A helical minibinder against a DUF5615 domain-containing protein

The surface covered by the binder lay along a helix and the neighbouring loops of a DUF5615 domain-containing protein from a Chloroflexota bacterium. It combined hydrophobic side chains with exposed backbone and a few charged groups. All structures and changes in binding described here came from computation, and none was measured.

The target sequence was: MSQPKIRFYLDENMDPKISEQLRRRGLDALSARDVGLLNVADGVQLRFAAAHGRVLCSKDSDFADPANWVVKHDGIAYFPDRSVSIGYAINALLELYRKETAENLKNSLRYL

The 65-residue starting binder was: SLAERVASAFSPEDYAPLSPERQEGYREAVRELAEQARRQGESPESVERLEAIRRSFEEEARRQQ

In silico complex, binder last:
């Protein structure tokens, strides 16, 4: 039995090519654009990620404020620079995957 | 359609193996989507379809108890 690995969920404001490239590297990643969950409230995105045991990856500063955490969740990977390149985002998430466990990210925030 | 996107994003197959706590989160997310649709003036038929999805997940949760 392997230990649970980080699984990712990218908010609709993240380029879906990021999730594609993570999947090509063998990681379990989905994006809101892949599943068609667009133009929904931030609370829905967080609830979806948490229900599926996924770290929410987002550029939306609302997720960086714990007052907005409507549920317990499996982690938030927040990108404070809205202009981050696809390559930067891929590398940041790969580093997170390598350095953190899924357990360590529960109900936690990481600035990337 | 919104109902099709919700059914795809919140599928019964993904729901069934979840812990009771995660299943509740799933149902809450669908409930919030129905509320959003209502606030945004979606047709009564569209809102009914979302509510039917929510109810199907509540029924599934009951079967798994």
């Amino acid at each position: 039995m392997s230990q649970p690995k980080i699984r990712f969920y990218l908010d609709e404001n993240m380029d879906p090519k990021i999730s594609e490239q993570l999947r090509r590297r063998g990681l379990d990643a989905l994006s809101a654009r892949d599943v068609g969950l667009l133009n929904v409230a931030d609370g829905v995105q967080l609830r979806f990620a948490a229900a599926h045991g996924r770290v929410l990856c987002s550029k939306d500063s609302d997720f960086a404020d714990p007052a907005n955490w409507v549920v317990k969740h499996d982690g938030i990977a927040y990108f404070p620079d809205r202009s981050v390149s696809i390559g930067y985002a891929i590398n940041a998430l790969l580093e997170l995957y390598r350095k953190e466990t899924a357990e360590n990210l529960k109900n936690s925030l990481r600035y990337l | 359609s919104l109902a099709e996107r919700v059914a795809s994003a919140f599928s019964p197959e993904d729901y069934a193996p979840l812990s009771p706590e995660r299943q509740e989160g799933y149902r809450e997310a669908v409930r919030e989507l129905a509320e959003q649709a209502r606030r945004q003036g979606e047709s009564p038929e569209s809102v009914e379809r979302l509510e039917a999805i929510r109810r199907s997940f509540e029924e599934e949760a009951r079967r798994q108890q």

Initially, the binder's R5, A9 and F10 covered the target's V35 to L38 and F48, while its D14 touched target H52. The binder's third helix ran from R22, beside target A51, to Q36, beside target V40. Each variant was made from the best design so far, called the baseline, and compared with it.

The L2->N variant looked like a far better binder than the starting design in the prediction, and became the baseline. Leucine, in the binder's first helix, had made no steady contact, whereas asparagine grazed target L38 and N39, and binder V6 now settled against target L37. A small polar residue may have suited this loop better and let the helix seat more closely.

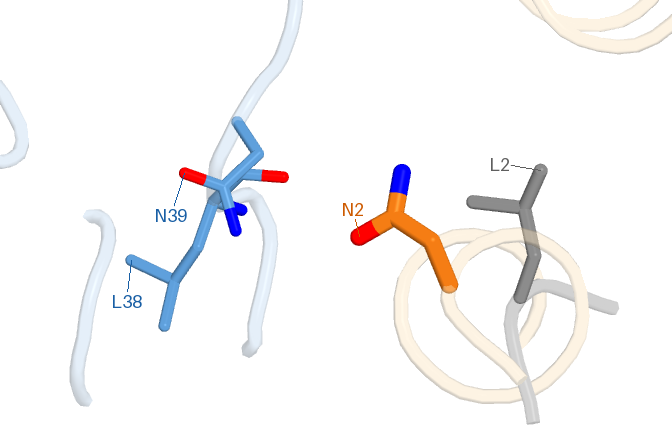
The L2->N edit is shown with the old side chain in gray, the new one in orange, and target L38 and N39 in blue. Here and below, any dashes link polar atoms that lie close in one sampled model; the description keeps to bonds found in a majority of the models.

The predicted binding call for F10->W was a large loss. From the loop after the first helix, phenylalanine had rested on target L37 and F48. With tryptophan the binder could not be placed reliably, perhaps because the larger ring did not fit this hydrophobic patch.

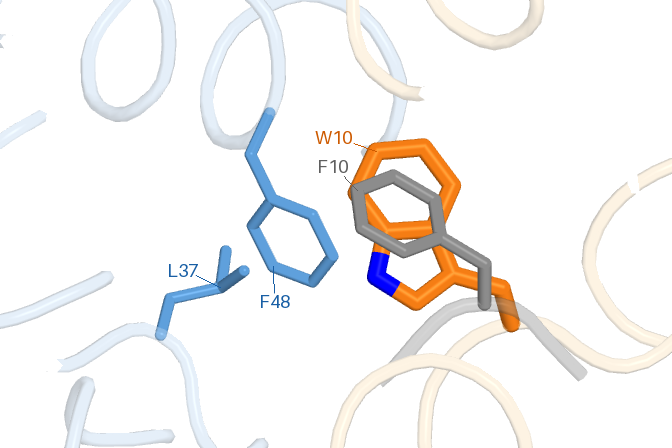
The F10->W edit is shown with target L37 and F48.

The modelled affinity conferred by A9->I trailed that of the baseline by a wide margin. Alanine, in the first helix, had nestled against target V35, L37 and F48. Isoleucine gave no trustworthy complex, suggesting too little room for a branched side chain despite the hydrophobic surroundings.

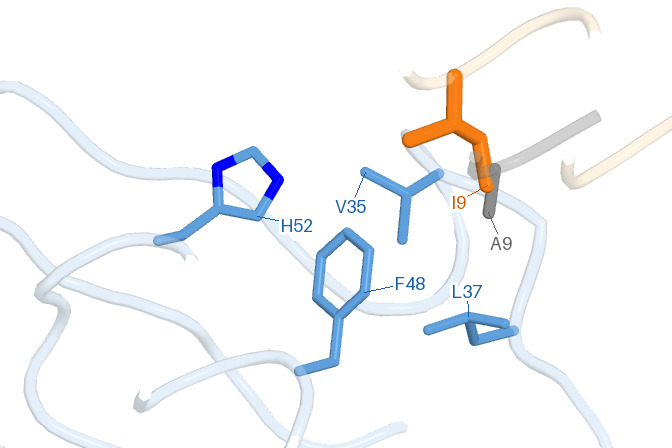
The A9->I edit is shown with target V35, L37, F48 and H52.

The Y26->S variant was predicted to be a far worse binder than the baseline. This third-helix tyrosine had lain against target A51 and H52 and hydrogen-bonded to the histidine. The variant's placement was uncertain, but serine, although it kept a hydroxyl, probably lacked the ring's reach and packing surface.

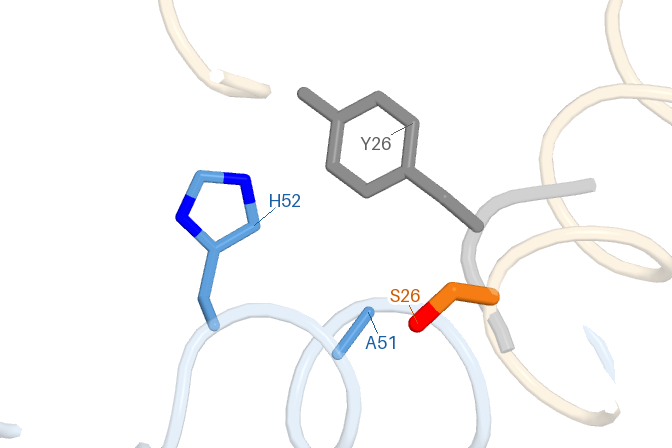
The Y26->S edit is shown with target A51 and H52.

For Q36->E, the computed result was a large loss of binding. Glutamine, in the third helix, had hydrogen-bonded to the backbone of target N39 and A41, and no dependable pose emerged without it. Glutamate has a similar shape but cannot donate hydrogen bonds when charged, which plausibly made it a poor partner for backbone carbonyls.

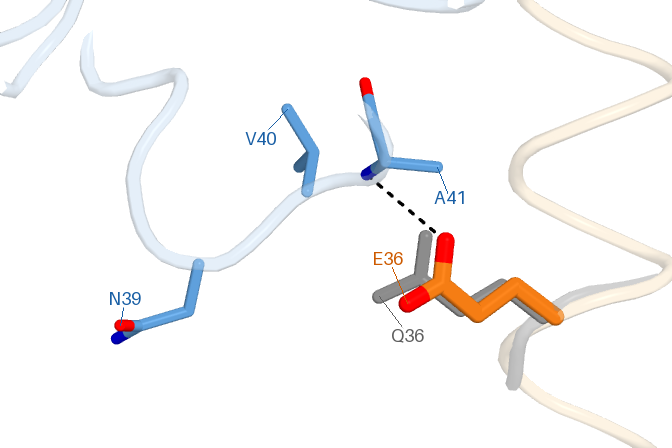
The Q36->E edit is shown with target N39, V40 and A41.

The affinity expected with R5->S fell below that of the baseline. Arginine, in the first helix, had leaned on target G36, which serine only brushed, and binder A9 lost its contact with target F48. The long side chain may have helped steady the helix against the target loop.

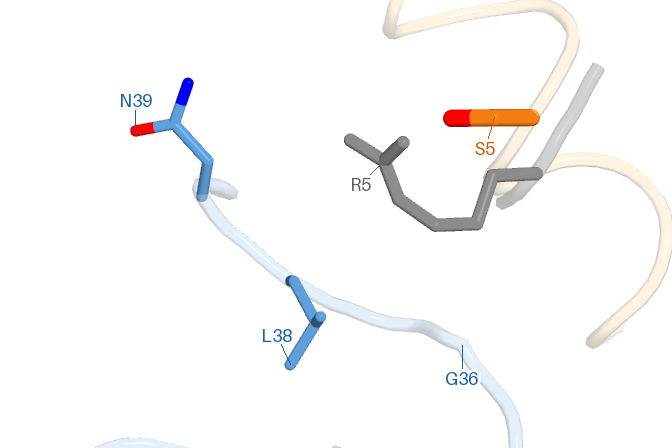
The R5->S edit is shown with target G36, L38 and N39.

As modelled, the S8->A variant looked like neither a better nor a worse binder, and the baseline was retained. Serine, in the first helix, had only skimmed target V35, and alanine made no steady contact. The hydroxyl therefore seemed to contribute little.

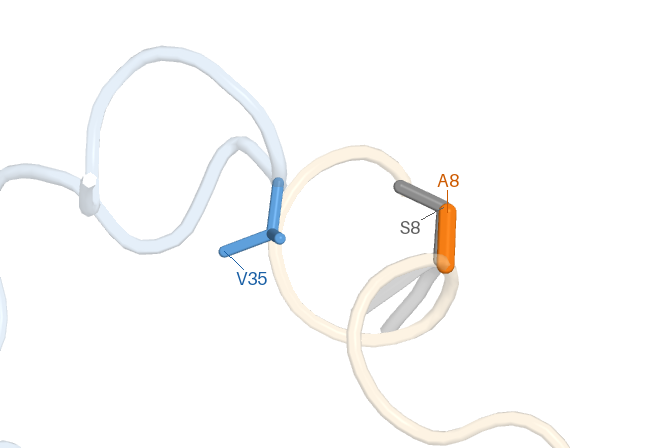
The S8->A edit is shown with target V35.

The predicted binding call for S8->G was a gain, and the edit was carried forward. Glycine touched target V35 as lightly as serine had, while binder Y26 lost its hydrogen bond to target H52. These contacts did not explain the gain, although glycine's backbone freedom near the end of the helix might have eased the fit of its neighbours.

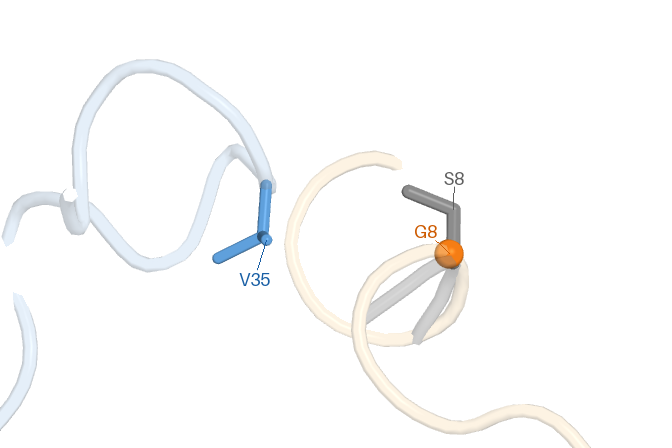
The S8->G edit is shown with target V35.

The computed affinity with E51->L lagged far behind that of the new baseline. Neither residue, in the binder's fourth helix, made steady contact with the target. Binder Y26 regained its hydrogen bond to target H52, but binder V6 left target L37. The cost of replacing this charge with a hydrophobic group was presumably indirect, and its cause remained unclear.

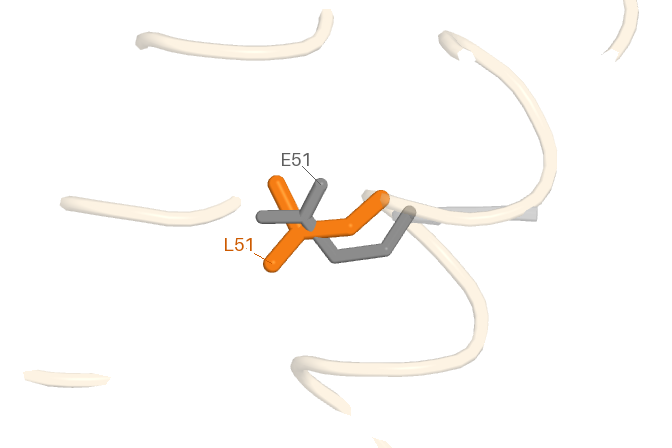
The E51->L edit is shown, with no target residue close enough to be drawn.

The E28->S variant looked like a much poorer binder than the baseline in the prediction. Both residues lay against target R47 from the third helix, so the contacts did not account for the difference. Losing a negative charge near that arginine was one possible cause.

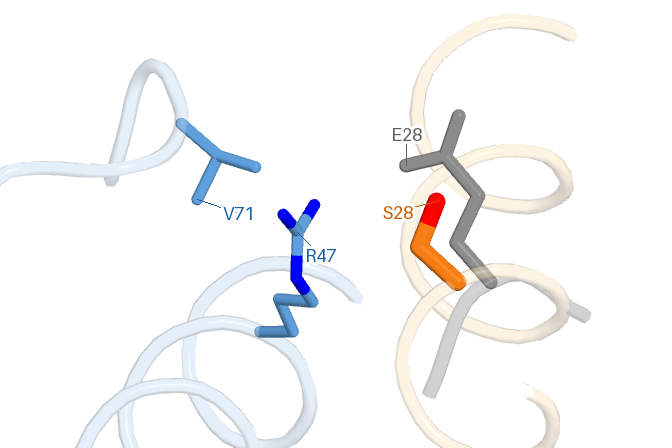
The E28->S edit is shown with target R47 and V71.

Together, A9->W and D14->S brought a large predicted loss of binding. Alanine had fitted against target V35, L37 and F48, and aspartate, in the second helix, against target H52. The variant had no reliable pose. Crowding by tryptophan would agree with the isoleucine result, but the two edits could not be judged separately.

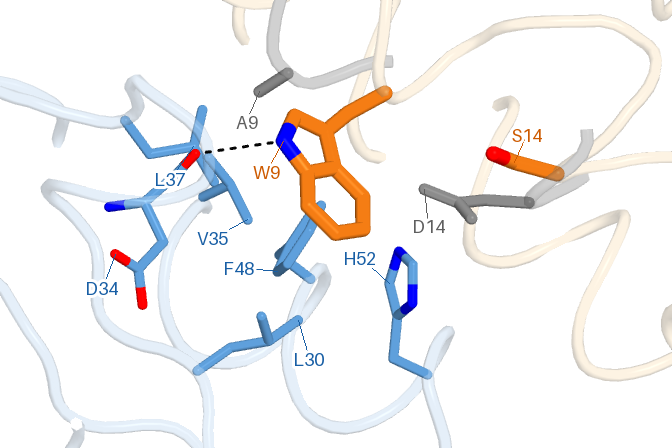
The A9->W and D14->S edits are shown with target L30, D34, V35, L37, F48 and H52.

The modelled affinity conferred by A9->S trailed that of the baseline. Serine hydrogen-bonded to the backbone of target V35 and L37 and still packed against L37, but gave up alanine's packing with V35 and F48. The new bonds apparently did not repay the cost of placing a hydroxyl in a hydrophobic site.

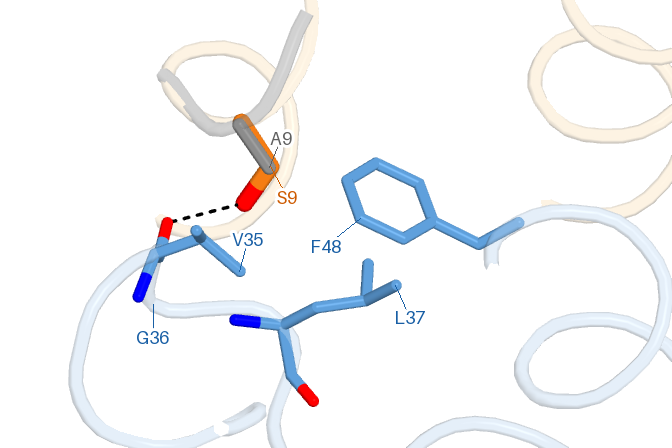
The A9->S edit is shown with target V35, G36, L37 and F48.

The A9->Y variant was predicted to bind far less well than the baseline. Tyrosine kept alanine's contacts with target V35 and F48, lost L37, and reached L30 and H52, with a backbone hydrogen bond to the latter. Binder Q40 also bonded to the backbone of target N39. However, binder F10, D14 and R22 stopped packing against target L37, H52 and A51, respectively, suggesting that the ring made room for itself by displacing the binder.

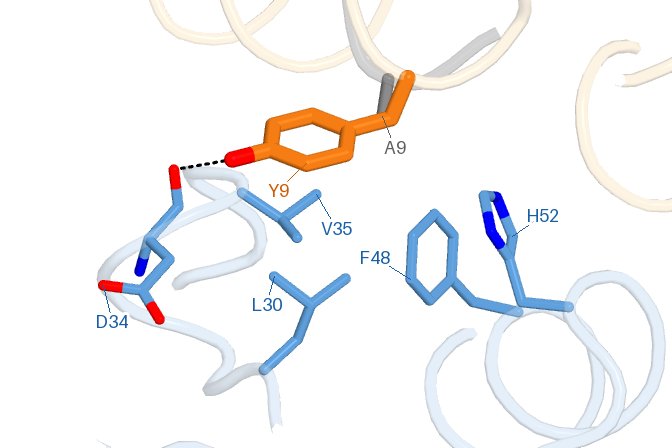
The A9->Y edit is shown with target L30, D34, V35, F48 and H52, with the old binder laid onto the new pose.

The computed binding call for G8->Y with Y26->H was a large loss. Tyrosine at binder position 8 lacked even glycine's light touch on target V35. Histidine hydrogen-bonded to target H52 and packed against F48 in place of A51 and H52. Binder F10 and A29 gained contacts with target H52 and F48, respectively, but binder A9 and F10 both left target L37, and binder D14 left target H52. The interface appeared to have shifted, though neither edit could be blamed alone.

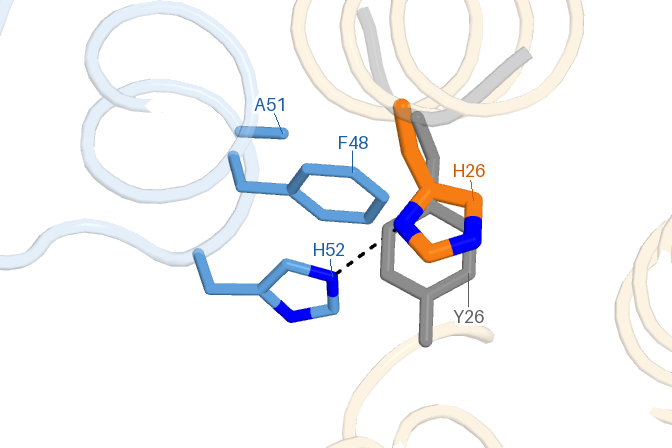
The Y26->H edit is shown with target F48, A51 and H52.

The predicted affinity conferred by P12->L with I53->L exceeded that of the baseline, and both edits were kept. These positions, in the binder's second and fourth helices, made no steady target contact before or after. Leucine generally suits helices well, so the pair may have supported the binder's own fold, but the contacts offered no explanation and neither edit was tried alone.

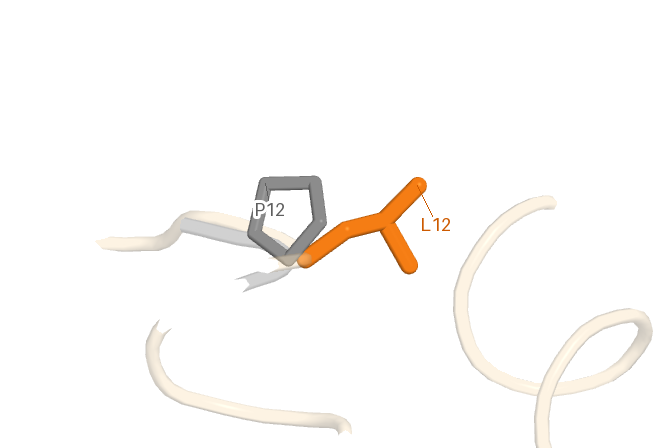
The P12->L edit is shown, with no target residue close enough to be drawn.

The variant combining D14->G and R22->G was modelled as a far worse binder than this baseline. Aspartate's contact with target H52 disappeared. Arginine, in the third helix, had bonded to the backbone of target A50, packed against A51 and formed a salt bridge with D74, albeit near the like charge of K106, whereas glycine merely grazed A51. Binder E32 also lost its packing against target R47. New contacts from binder F10 to target V44 and binder Y26 to target H52 did not compensate. Both lost interactions and loosened helices could have contributed, and each edit's share was unknown.

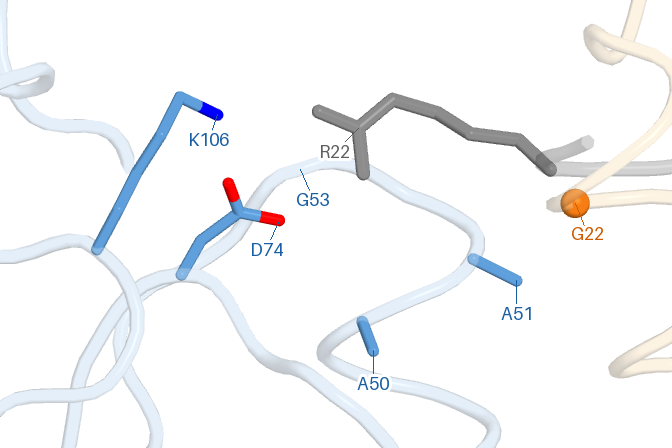
The R22->G edit is shown with target A50, A51, G53, D74 and K106.

The best design overall carried L2->N, S8->G, P12->L and I53->L. It was predicted to bind far better than the starting design, with a confidently modelled interface.

Its sequence was: SNAERVAGAFSLEDYAPLSPERQEGYREAVRELAEQARRQGESPESVERLEALRRSFEEEARRQQ

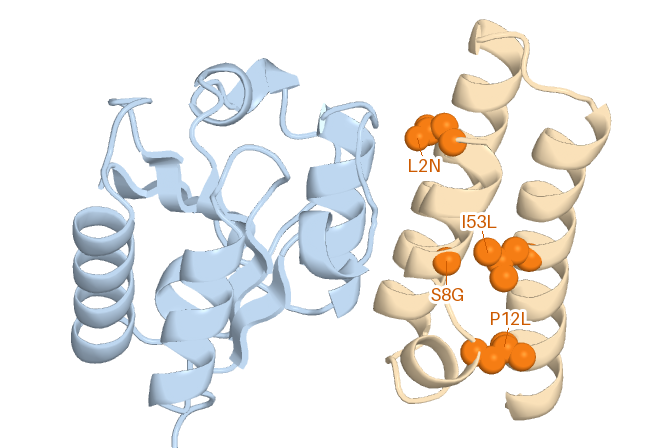
The final complex is shown with the target in pale blue, the binder in pale orange, and the side chains that differ from the start as orange spheres.

Taken together, the predictions favored a close hydrophobic fit over target V35, L37 and F48, supplied by binder V6, A9 and F10. Position 9 did best with a small nonpolar side chain, and position 10 with phenylalanine rather than tryptophan. Around this patch they favored tyrosine at 26 against target A51 and H52, a neutral amide at 36 for the backbone of target N39 and A41, glutamate at 28 near target R47, and arginine over serine at 5. Binder D14 and R22, tested only as a pair, were best retained beside target H52 and D74. Binder E32 and L33 completed the interface over target V40, V44 and R47, but were never varied.

The predicted gains came at the rim or away from the interface, from asparagine at binder position 2, glycine at 8 and the leucine pair at 12 and 53, although leucine at 51 showed that a position without target contact could also be costly to change. The predictions argued against adding bulk or polarity at position 9, putting a negative charge at 36, and shortening the long side chains that reached the target. Extra hydrogen bonds did not rescue variants that lost existing packing.